# Editing a nanobody against a Brachypodium zinc-binding domain protein

The surface this nanobody covers is a largely helical patch, rich in tryptophan and other hydrophobic side chains, with polar residues among them. It belongs to a reverse transcriptase zinc-binding domain-containing protein from Brachypodium distachyon. Every structure and outcome here is computed, and nothing has been measured in a laboratory.

Target sequence: MDEDINHLMLGCVVSRQIWFSVLDRWEKREWVPGALSTMADWWPSLDAGGRKNRRNLNTAVTLVCWSIWKHRNAVVFDGATPSVSQVLRVISQEGDAWPRQRAS

Starting nanobody: QVQLQESGGGLVQAGGSLRLSCTTSGLTDDNYIISWFRQAPGEEREFVGAILVLFGGLDYADSVKGRFTISRDNAKNTFYLQMNSLKTEDTAVYYCAALRIIVDGKIEMLYYWGQGTQVTVSS

Co-folded model of the target and the binder:
């Protein structure tokens, strides 16, 4: 039960590869976390440029974190093989769905 | 202070249904994941399913897909685990947990756990 969330979300090799791919697409490579980054320091350091942009950024970061977390559960509990490409695929699919759930 | 309390456990025959509740307090927004885990005697805790509360995203372990459903009471901070088609292998103590997701530079992500509720499925 004592999981290191900072390692899971930011520090491990799979997660850093996911963040690199996502942040490269966002044209924000300077935001890529390091192996020792923490959620408490890293997330606030992202400059969204305003309140509305900050809400959108938080939504996108949450989607990535949720997708990493689901993947870890599949690996640990369902025996899935770790896969950066699978997580990126899930992120894209879920990103398309999320605004519709909130818009209802 | 985040607090979680499970309820609704009990004895049920195989093939039956049971609904567990997780009542939450101290969660001031929807930026968290509510998860269900279970632990049978002598086993490690096993992931059952989760809901990403803000957006309603759902995930389930392969062993319970199609049989278990997570939902939320719109009027209350209560989350349900509806368990159908129960098997003796589902016998365990069920825990709810919250993973709080930090928004706008506040507080690191932290797990919060309930105390558990026993589910016993008899043949």
């Amino acid at each position: 039960m004592d999981e290191d969330i900072n390692h899971l979300m930011l520090g491990c090799v799979v997660s850093r590869q996911i963040w690199f791919s996502v942040l490269d697409r966002w044209e924000k490579r300077e935001w890529v976390p390091g192996a020792l980054s923490t959620m408490a320091d890293w997330w606030p350091s992202l400059d969204a440029g305003g309140r509305k942009n900050r809400r959108n950024l938080n939504t996108a970061v949450t989607l990535v974190c949720w997708s990493i977390w689901k993947h870890r559960n599949a690996v640990v509990f369902d025996g899935a093989t770790p896969s950066v490409s699978q997580v990126l695929r899930v992120i894209s699919q879920e990103g398309d769905a999320w605004p519709r759930q909130r818009a209802s | 202070q985040v607090q979680l309390q499970e309820s609704g456990g009990g004895l049920v025959q195989a093939g039956g249904s049971l609904r567990l509740s997780c009542t939450t307090s101290g969660l001031t927004d929807d930026n968290y994941i509510i998860s269900w885990f279970r632990q049978a005697p002598g086993e490690e805790r096993e992931f059952v399913g989760a809901i990403l509360v803000l957006f309603g995203g759902l995930d389930y372990a392969d062993s319970v897909k199609g049989r278990f459903t997570i939902s939320r009471d719109n009027a209350k901070n209560t989350f349900y685990l509806q368990m159908n088609s129960l098997k003796t292998e589902d016998t365990a103590v069920y825990y709810c947990a919250a993973l709080r997701i930090i928004v706008d530079g506040k507080i690191e992500m932290l797990y919060y756990w309930g105390q558990g509720t026993q589910v016993t499925v008899s043949s």

Numbering is sequential along each chain and follows no antibody scheme. The binder meets the target with its three variable loops, CDR1 to CDR3, and part of its framework. Each mutant is made from and compared with the template, the best design so far.

## Tryptophan in place of Asp59

Can tryptophan replace Asp59 of CDR2, which rests against the target's Trp66 and Lys70? The result is a large predicted loss, with no reliable placement of the binder. The bulky ring may crowd the site, and it removes a negative charge beside the lysine.

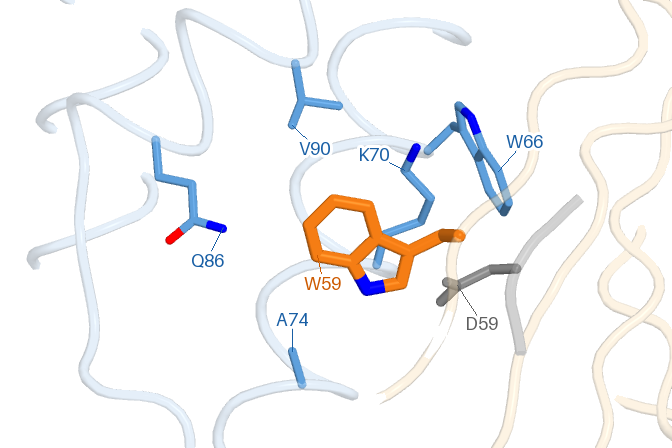
Tryptophan (orange) in place of Asp59 (gray), with target residues including Trp66 and Lys70 in blue. In every panel, a dashed line is a polar contact in that particular model; the description keeps to bonds found in a majority of the models.

## Methionine in place of Gly56, alanine in place of Asp59

What if the same Asp59 shrinks to alanine, while CDR2's Gly56, which has no steady target contact, becomes methionine? The modelled interface deteriorates sharply, and the pose is uncertain. Alanine is unlikely to crowd anything, which suggests the aspartate itself matters, although losing a flexible glycine could also hurt.

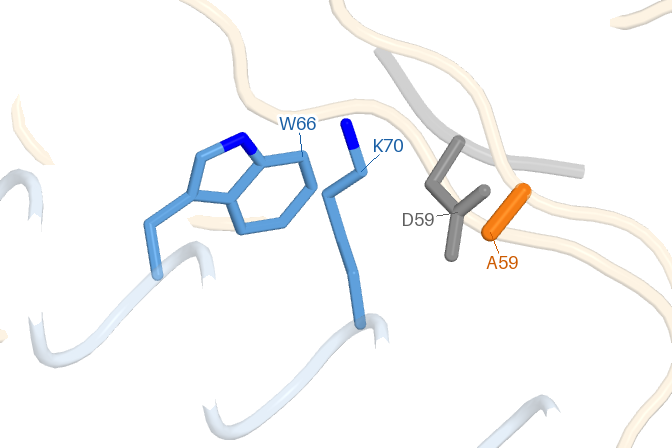
Alanine in place of Asp59, with target Trp66 and Lys70.

## Phenylalanine in place of Leu58, isoleucine in place of Asp59

CDR2's Leu58 only grazes the target's Trp66. Does phenylalanine suit that spot, with isoleucine replacing Asp59 next door? A large predicted loss follows, without a dependable pose. All three mutants lacking Asp59 fare badly, consistent with a preference for a carboxylate near target Lys70.

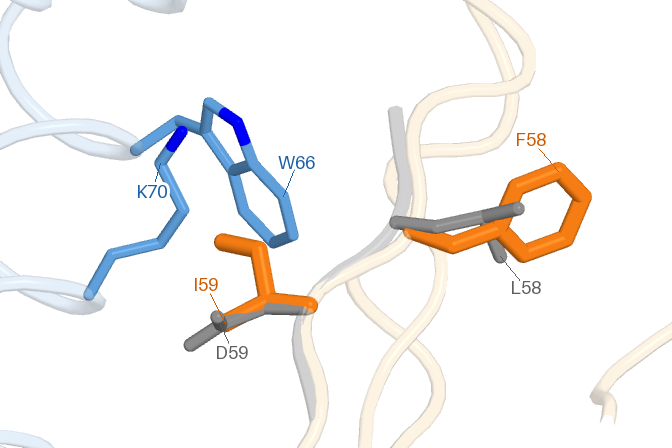
Phenylalanine in place of Leu58 and isoleucine in place of Asp59, overlaid on the template's pose with target Trp66 and Lys70.

## Valine in place of Ile101

Ile101 of CDR3 lies against the target's Trp43. Will valine, one carbon smaller, serve there? This small edit brings a large predicted loss, and the binder has no settled position. The site probably needs a side chain with more reach.

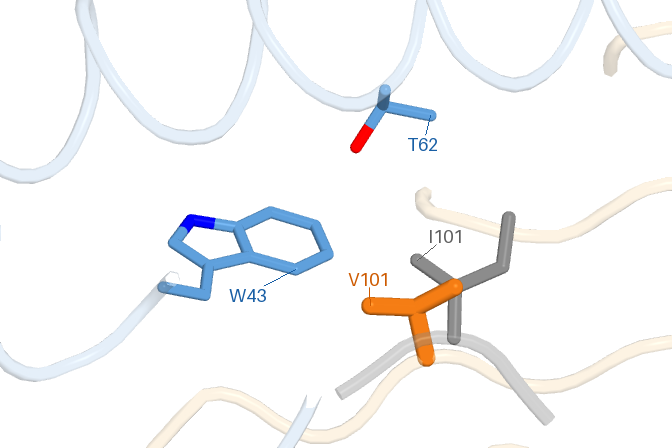
Valine in place of Ile101, with target Trp43 and Thr62.

## Leucine in place of Phe55, tryptophan in place of Leu58

CDR2's Phe55 touches the target's Thr59, Trp98 and Arg102. What happens when it becomes leucine and the lightly engaged Leu58 becomes tryptophan? The modelled interface deteriorates greatly, leaving no trustworthy contacts to read. Lost aromatic packing or added bulk could be responsible.

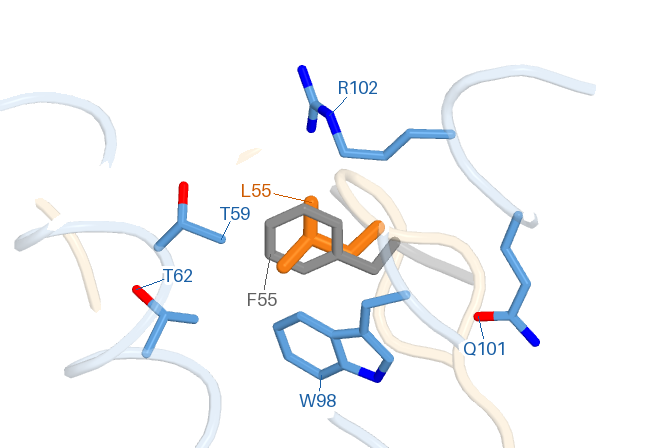
Leucine in place of Phe55, with target Thr59, Trp98 and Arg102.

## Leucine in place of both Phe55 and Met109

Met109 of CDR3 nestles among the target's Ile5, Met9 and Met39. How does leucine fare there and at Phe55 together? There is a predicted loss, milder than the previous one, and again no clear pose. Branched leucine may fit this cluster less well than flexible methionine, but neither edit is tested alone.

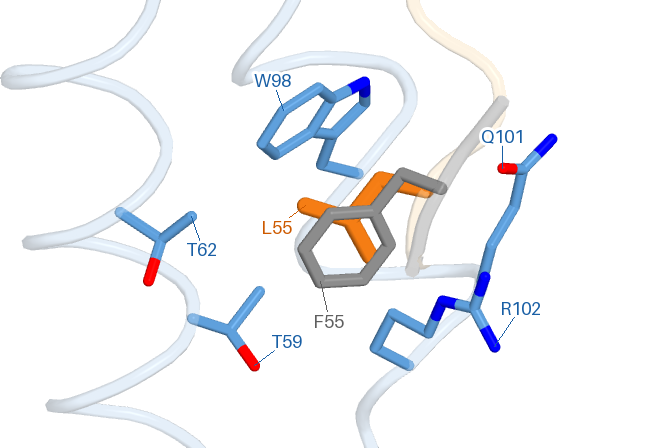
Leucine in place of Phe55, shown with target Thr59, Thr62 and Trp98.

## Glutamine in place of Tyr111

Can glutamine stand in for Tyr111 of CDR3, which hydrogen-bonds to the target's Trp69? The modelled interface deteriorates, and the binder's placement becomes doubtful. Glutamine can form hydrogen bonds too, but may lack the reach and rigidity that position tyrosine's hydroxyl.

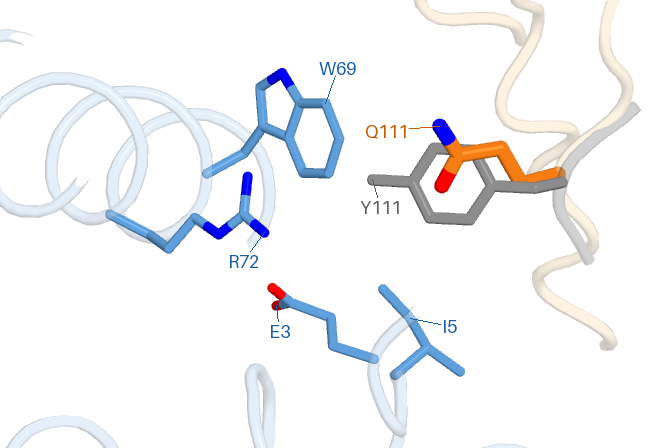
Glutamine in place of Tyr111, with target Ile5 and Trp69.

## Leucine in place of Met109, tyrosine in place of Leu110

What if leucine replaces Met109 in its hydrophobic cluster while tyrosine replaces CDR3's Leu110, which has no consistent target partner? The predicted loss is large, with no reliable pose. Both mutants carrying Leu109 lose ground, hinting that methionine fits better, though each includes another edit.

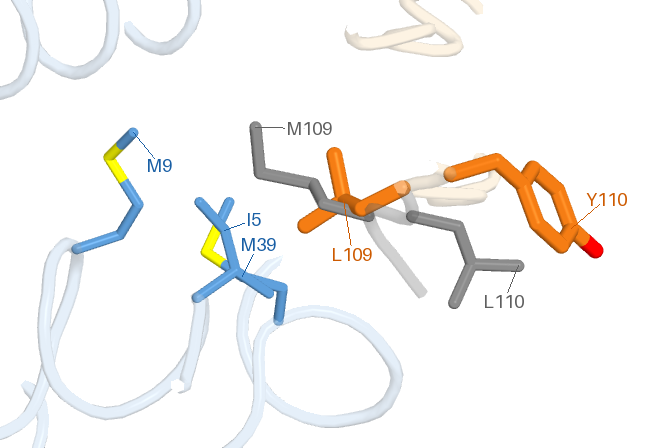
Leucine in place of Met109 and tyrosine in place of Leu110, with target Ile5, Met9 and Met39.

## Tyrosine in place of Asn31, isoleucine in place of Val103

Asn31 of CDR1 has no steady contact, while Val103 of CDR3 touches the target's Asn58. What do tyrosine and isoleucine do in their places? They give a large predicted gain, and this mutant becomes the template.

The pose shifts: Tyr31 now meets target Asn58, and Ile103 has no lasting contact. The binder's Leu54 settles against target Thr59 and Thr62, while its Ile101 trades target Trp43 for Thr62. The tyrosine ring plausibly helps seat the loops along this helix, although the two edits arrive together.

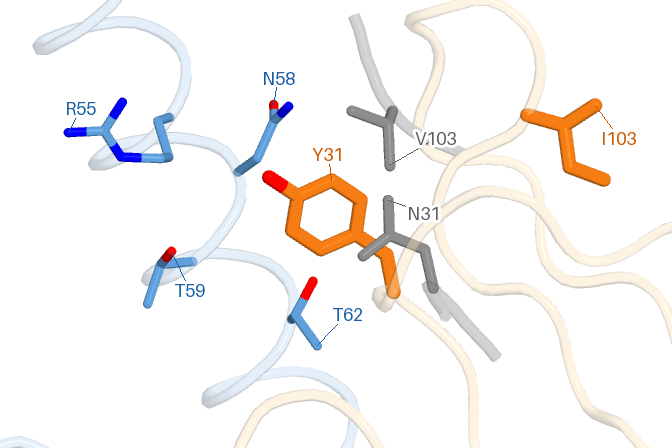
Tyrosine in place of Asn31 and isoleucine in place of Val103, with target Arg55, Asn58, Thr59 and Thr62.

## Isoleucine in place of Leu54, asparagine in place of Gly57, histidine in place of Tyr111

The template's Leu54 covers target Thr59 and Thr62, its Gly57 brushes target Trp66, and its Tyr111 bonds to target Trp69. Can isoleucine, asparagine and histidine take over? The modelled interface deteriorates markedly.

Asn57 gains contact with target Trp66, but Ile54 only skims Thr62, His111 lacks the hydrogen bond, and other CDR3 contacts rearrange. The weakened contacts at binder positions 54 and 111 probably outweigh what is added.

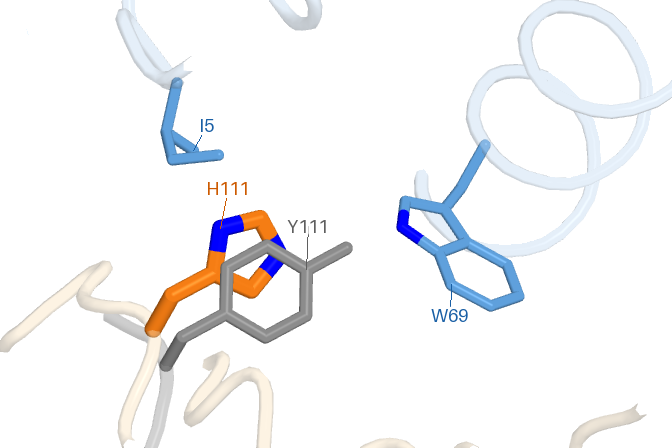
Histidine in place of Tyr111, with target Ile5 and Trp69.

## Phenylalanine in place of Tyr31, lysine in place of Ser35

In CDR1, Tyr31 rests on the target's Asn58 and Ser35 on its Trp69. What follows when they become phenylalanine and lysine? A large predicted loss results, and no pose is convincing. A long, charged lysine may not fit where serine sat, though the missing tyrosine hydroxyl could contribute.

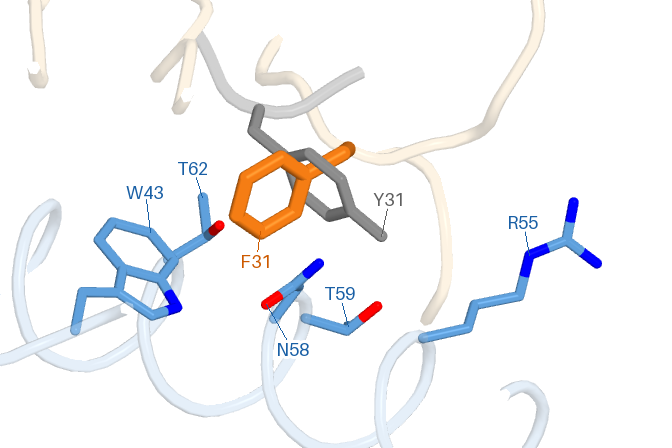
Phenylalanine in place of Tyr31, with target Trp43, Asn58 and Thr62.

## Glycine in place of Tyr31

What does glycine do in place of the binder's Tyr31, taking away the side chain beside target Asn58? The modelled interface deteriorates severely. Gly31 holds no steady contact, and the binder's Leu54 and Ala50 lose their contacts with the target threonines and Trp66 respectively, although its Phe55 regains target Arg102. Tyrosine seems to support packing well beyond its own site, and glycine may also loosen the loop.

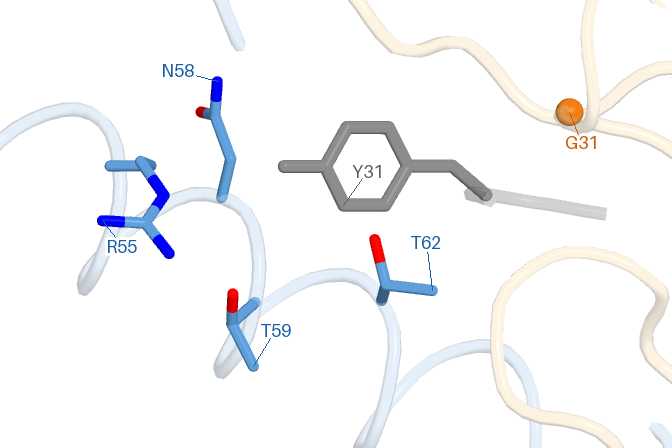
Glycine in place of Tyr31, with target Asn58, Thr59 and Thr62.

## Aspartate in place of Tyr31, leucine in place of both Ile51 and Tyr111

The binder's Tyr31 and Tyr111 engage target Asn58 and Trp69, while CDR2's Ile51 just reaches target Trp66. How does a mutant with aspartate at 31 and leucine at the other two fare? It shows a large predicted loss and cannot be placed with confidence. Removing both tyrosines is a likely cause, since replacing either alone is also costly.

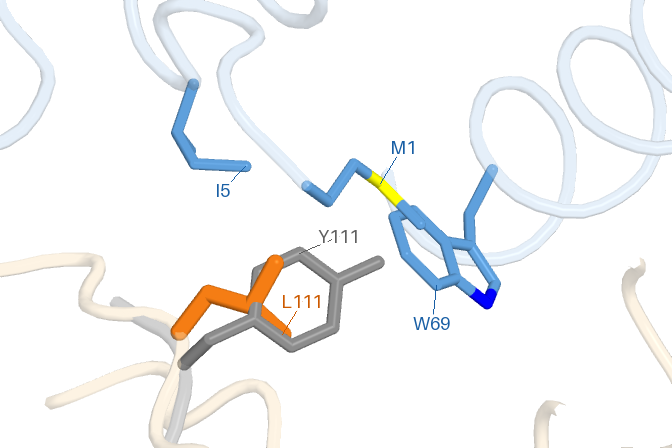
Leucine in place of Tyr111, with target Met1, Ile5 and Trp69.

## Methionine in place of Ile51, arginine in place of Phe55, leucine in place of Ile101

In the template, Ile51 grazes target Trp66, Phe55 lies on target Thr59 and Trp98, and Ile101 meets target Thr62 and Cys65. What comes of methionine, arginine and leucine here? The modelled interface improves, and all three edits pass into the template.

Met51 still only grazes Trp66, the binder's Arg55 lies against target Leu63, and Leu101 spans target Trp43 and Thr62. In CDR3, Ile107 exchanges target Val61 for Pro44, and Met109 exchanges target Cys65 for Met39. Better seating of this loop may explain the gain, but no single edit can take the credit.

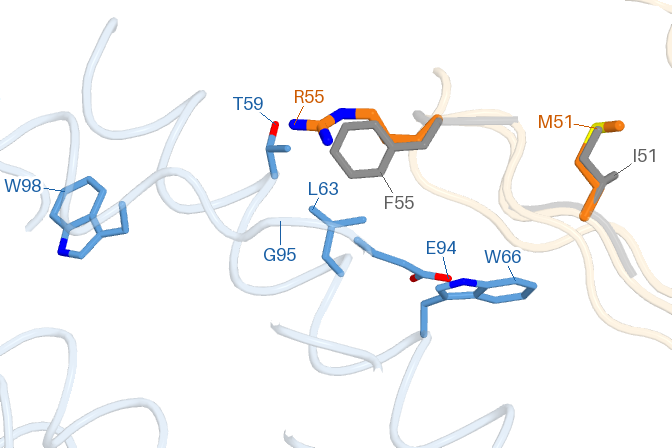
Arginine in place of Phe55 and methionine in place of Ile51, with target Leu63, Trp66, Glu94 and Trp98.

## Glutamate in place of Leu54

Would the target's polar Thr59 and Thr62 accept glutamate instead of the binder's Leu54, which lies against both? The answer is a large predicted loss. Glu54 scarcely reaches Thr59, and the binder's Arg55 leaves target Leu63. Threonines carry methyl groups as well as hydroxyls, so this spot probably favors nonpolar packing over a partly buried charge.

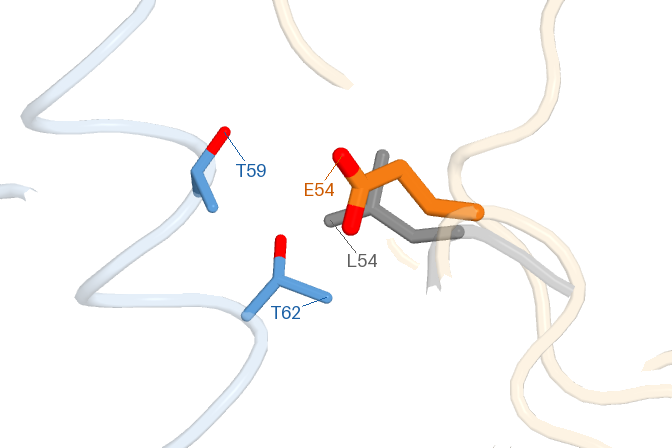
Glutamate in place of Leu54, with target Thr59 and Thr62.

## Glycine in place of Ile103

Ile103 of CDR3 has no stable partner on the target. Does replacing it with glycine matter? It yields a predicted gain, and the edit is kept. Gly103 has no steady contact either, so contacts do not explain the result; the loop may simply turn more easily.

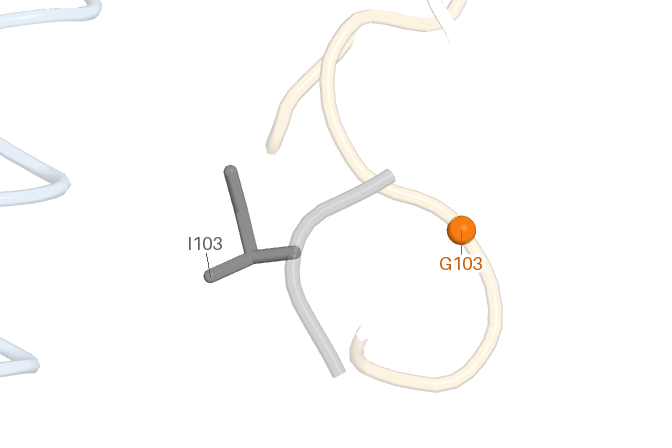
Glycine in place of Ile103, with no target residue near enough to draw.

## The resulting design and what the target wants

The best design overall carries Tyr31, Met51, Arg55, Leu101 and Gly103. Its interface is confidently modelled and represents a large predicted gain over the start.

Final sequence: QVQLQESGGGLVQAGGSLRLSCTTSGLTDDYYIISWFRQAPGEEREFVGAMLVLRGGLDYADSVKGRFTISRDNAKNTFYLQMNSLKTEDTAVYYCAALRLIGDGKIEMLYYWGQGTQVTVSS

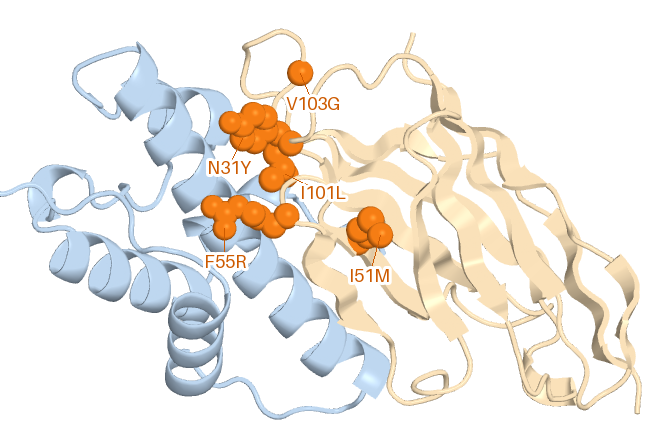
The final complex, with the target pale blue, the binder pale orange and side chains that differ from the start as orange spheres.

The predictions favor a binder that covers the target's aromatic residues. The binder's Ile33, Ser35, Phe37, Phe47, Ala50 and Leu52 together cover target Trp66, Trp69 and Phe77, although only Ser35 among them is ever edited. Alongside these, the predictions favor aspartate at binder position 59 near target Lys70, and tyrosine at 111 to hydrogen-bond with target Trp69.

Along the target's Asn58, Thr59 and Thr62, they favor tyrosine at binder position 31 and leucine at 54. In CDR3, the preferred arrangement is hydrophobic: Leu101, Ile102 and Ile107 gather around target Trp43, and Met109 sits among target Ile5, Met9 and Met39. Glycine does better than isoleucine at binder position 103, and arginine is accommodated at 55.

The predictions argue against replacing the binder's Asp59, Tyr31 or Tyr111, shortening position 101 to valine, or putting a negative charge at 54. Lysine at 35 and leucine at 109 are also suspect, though each appears only alongside another edit.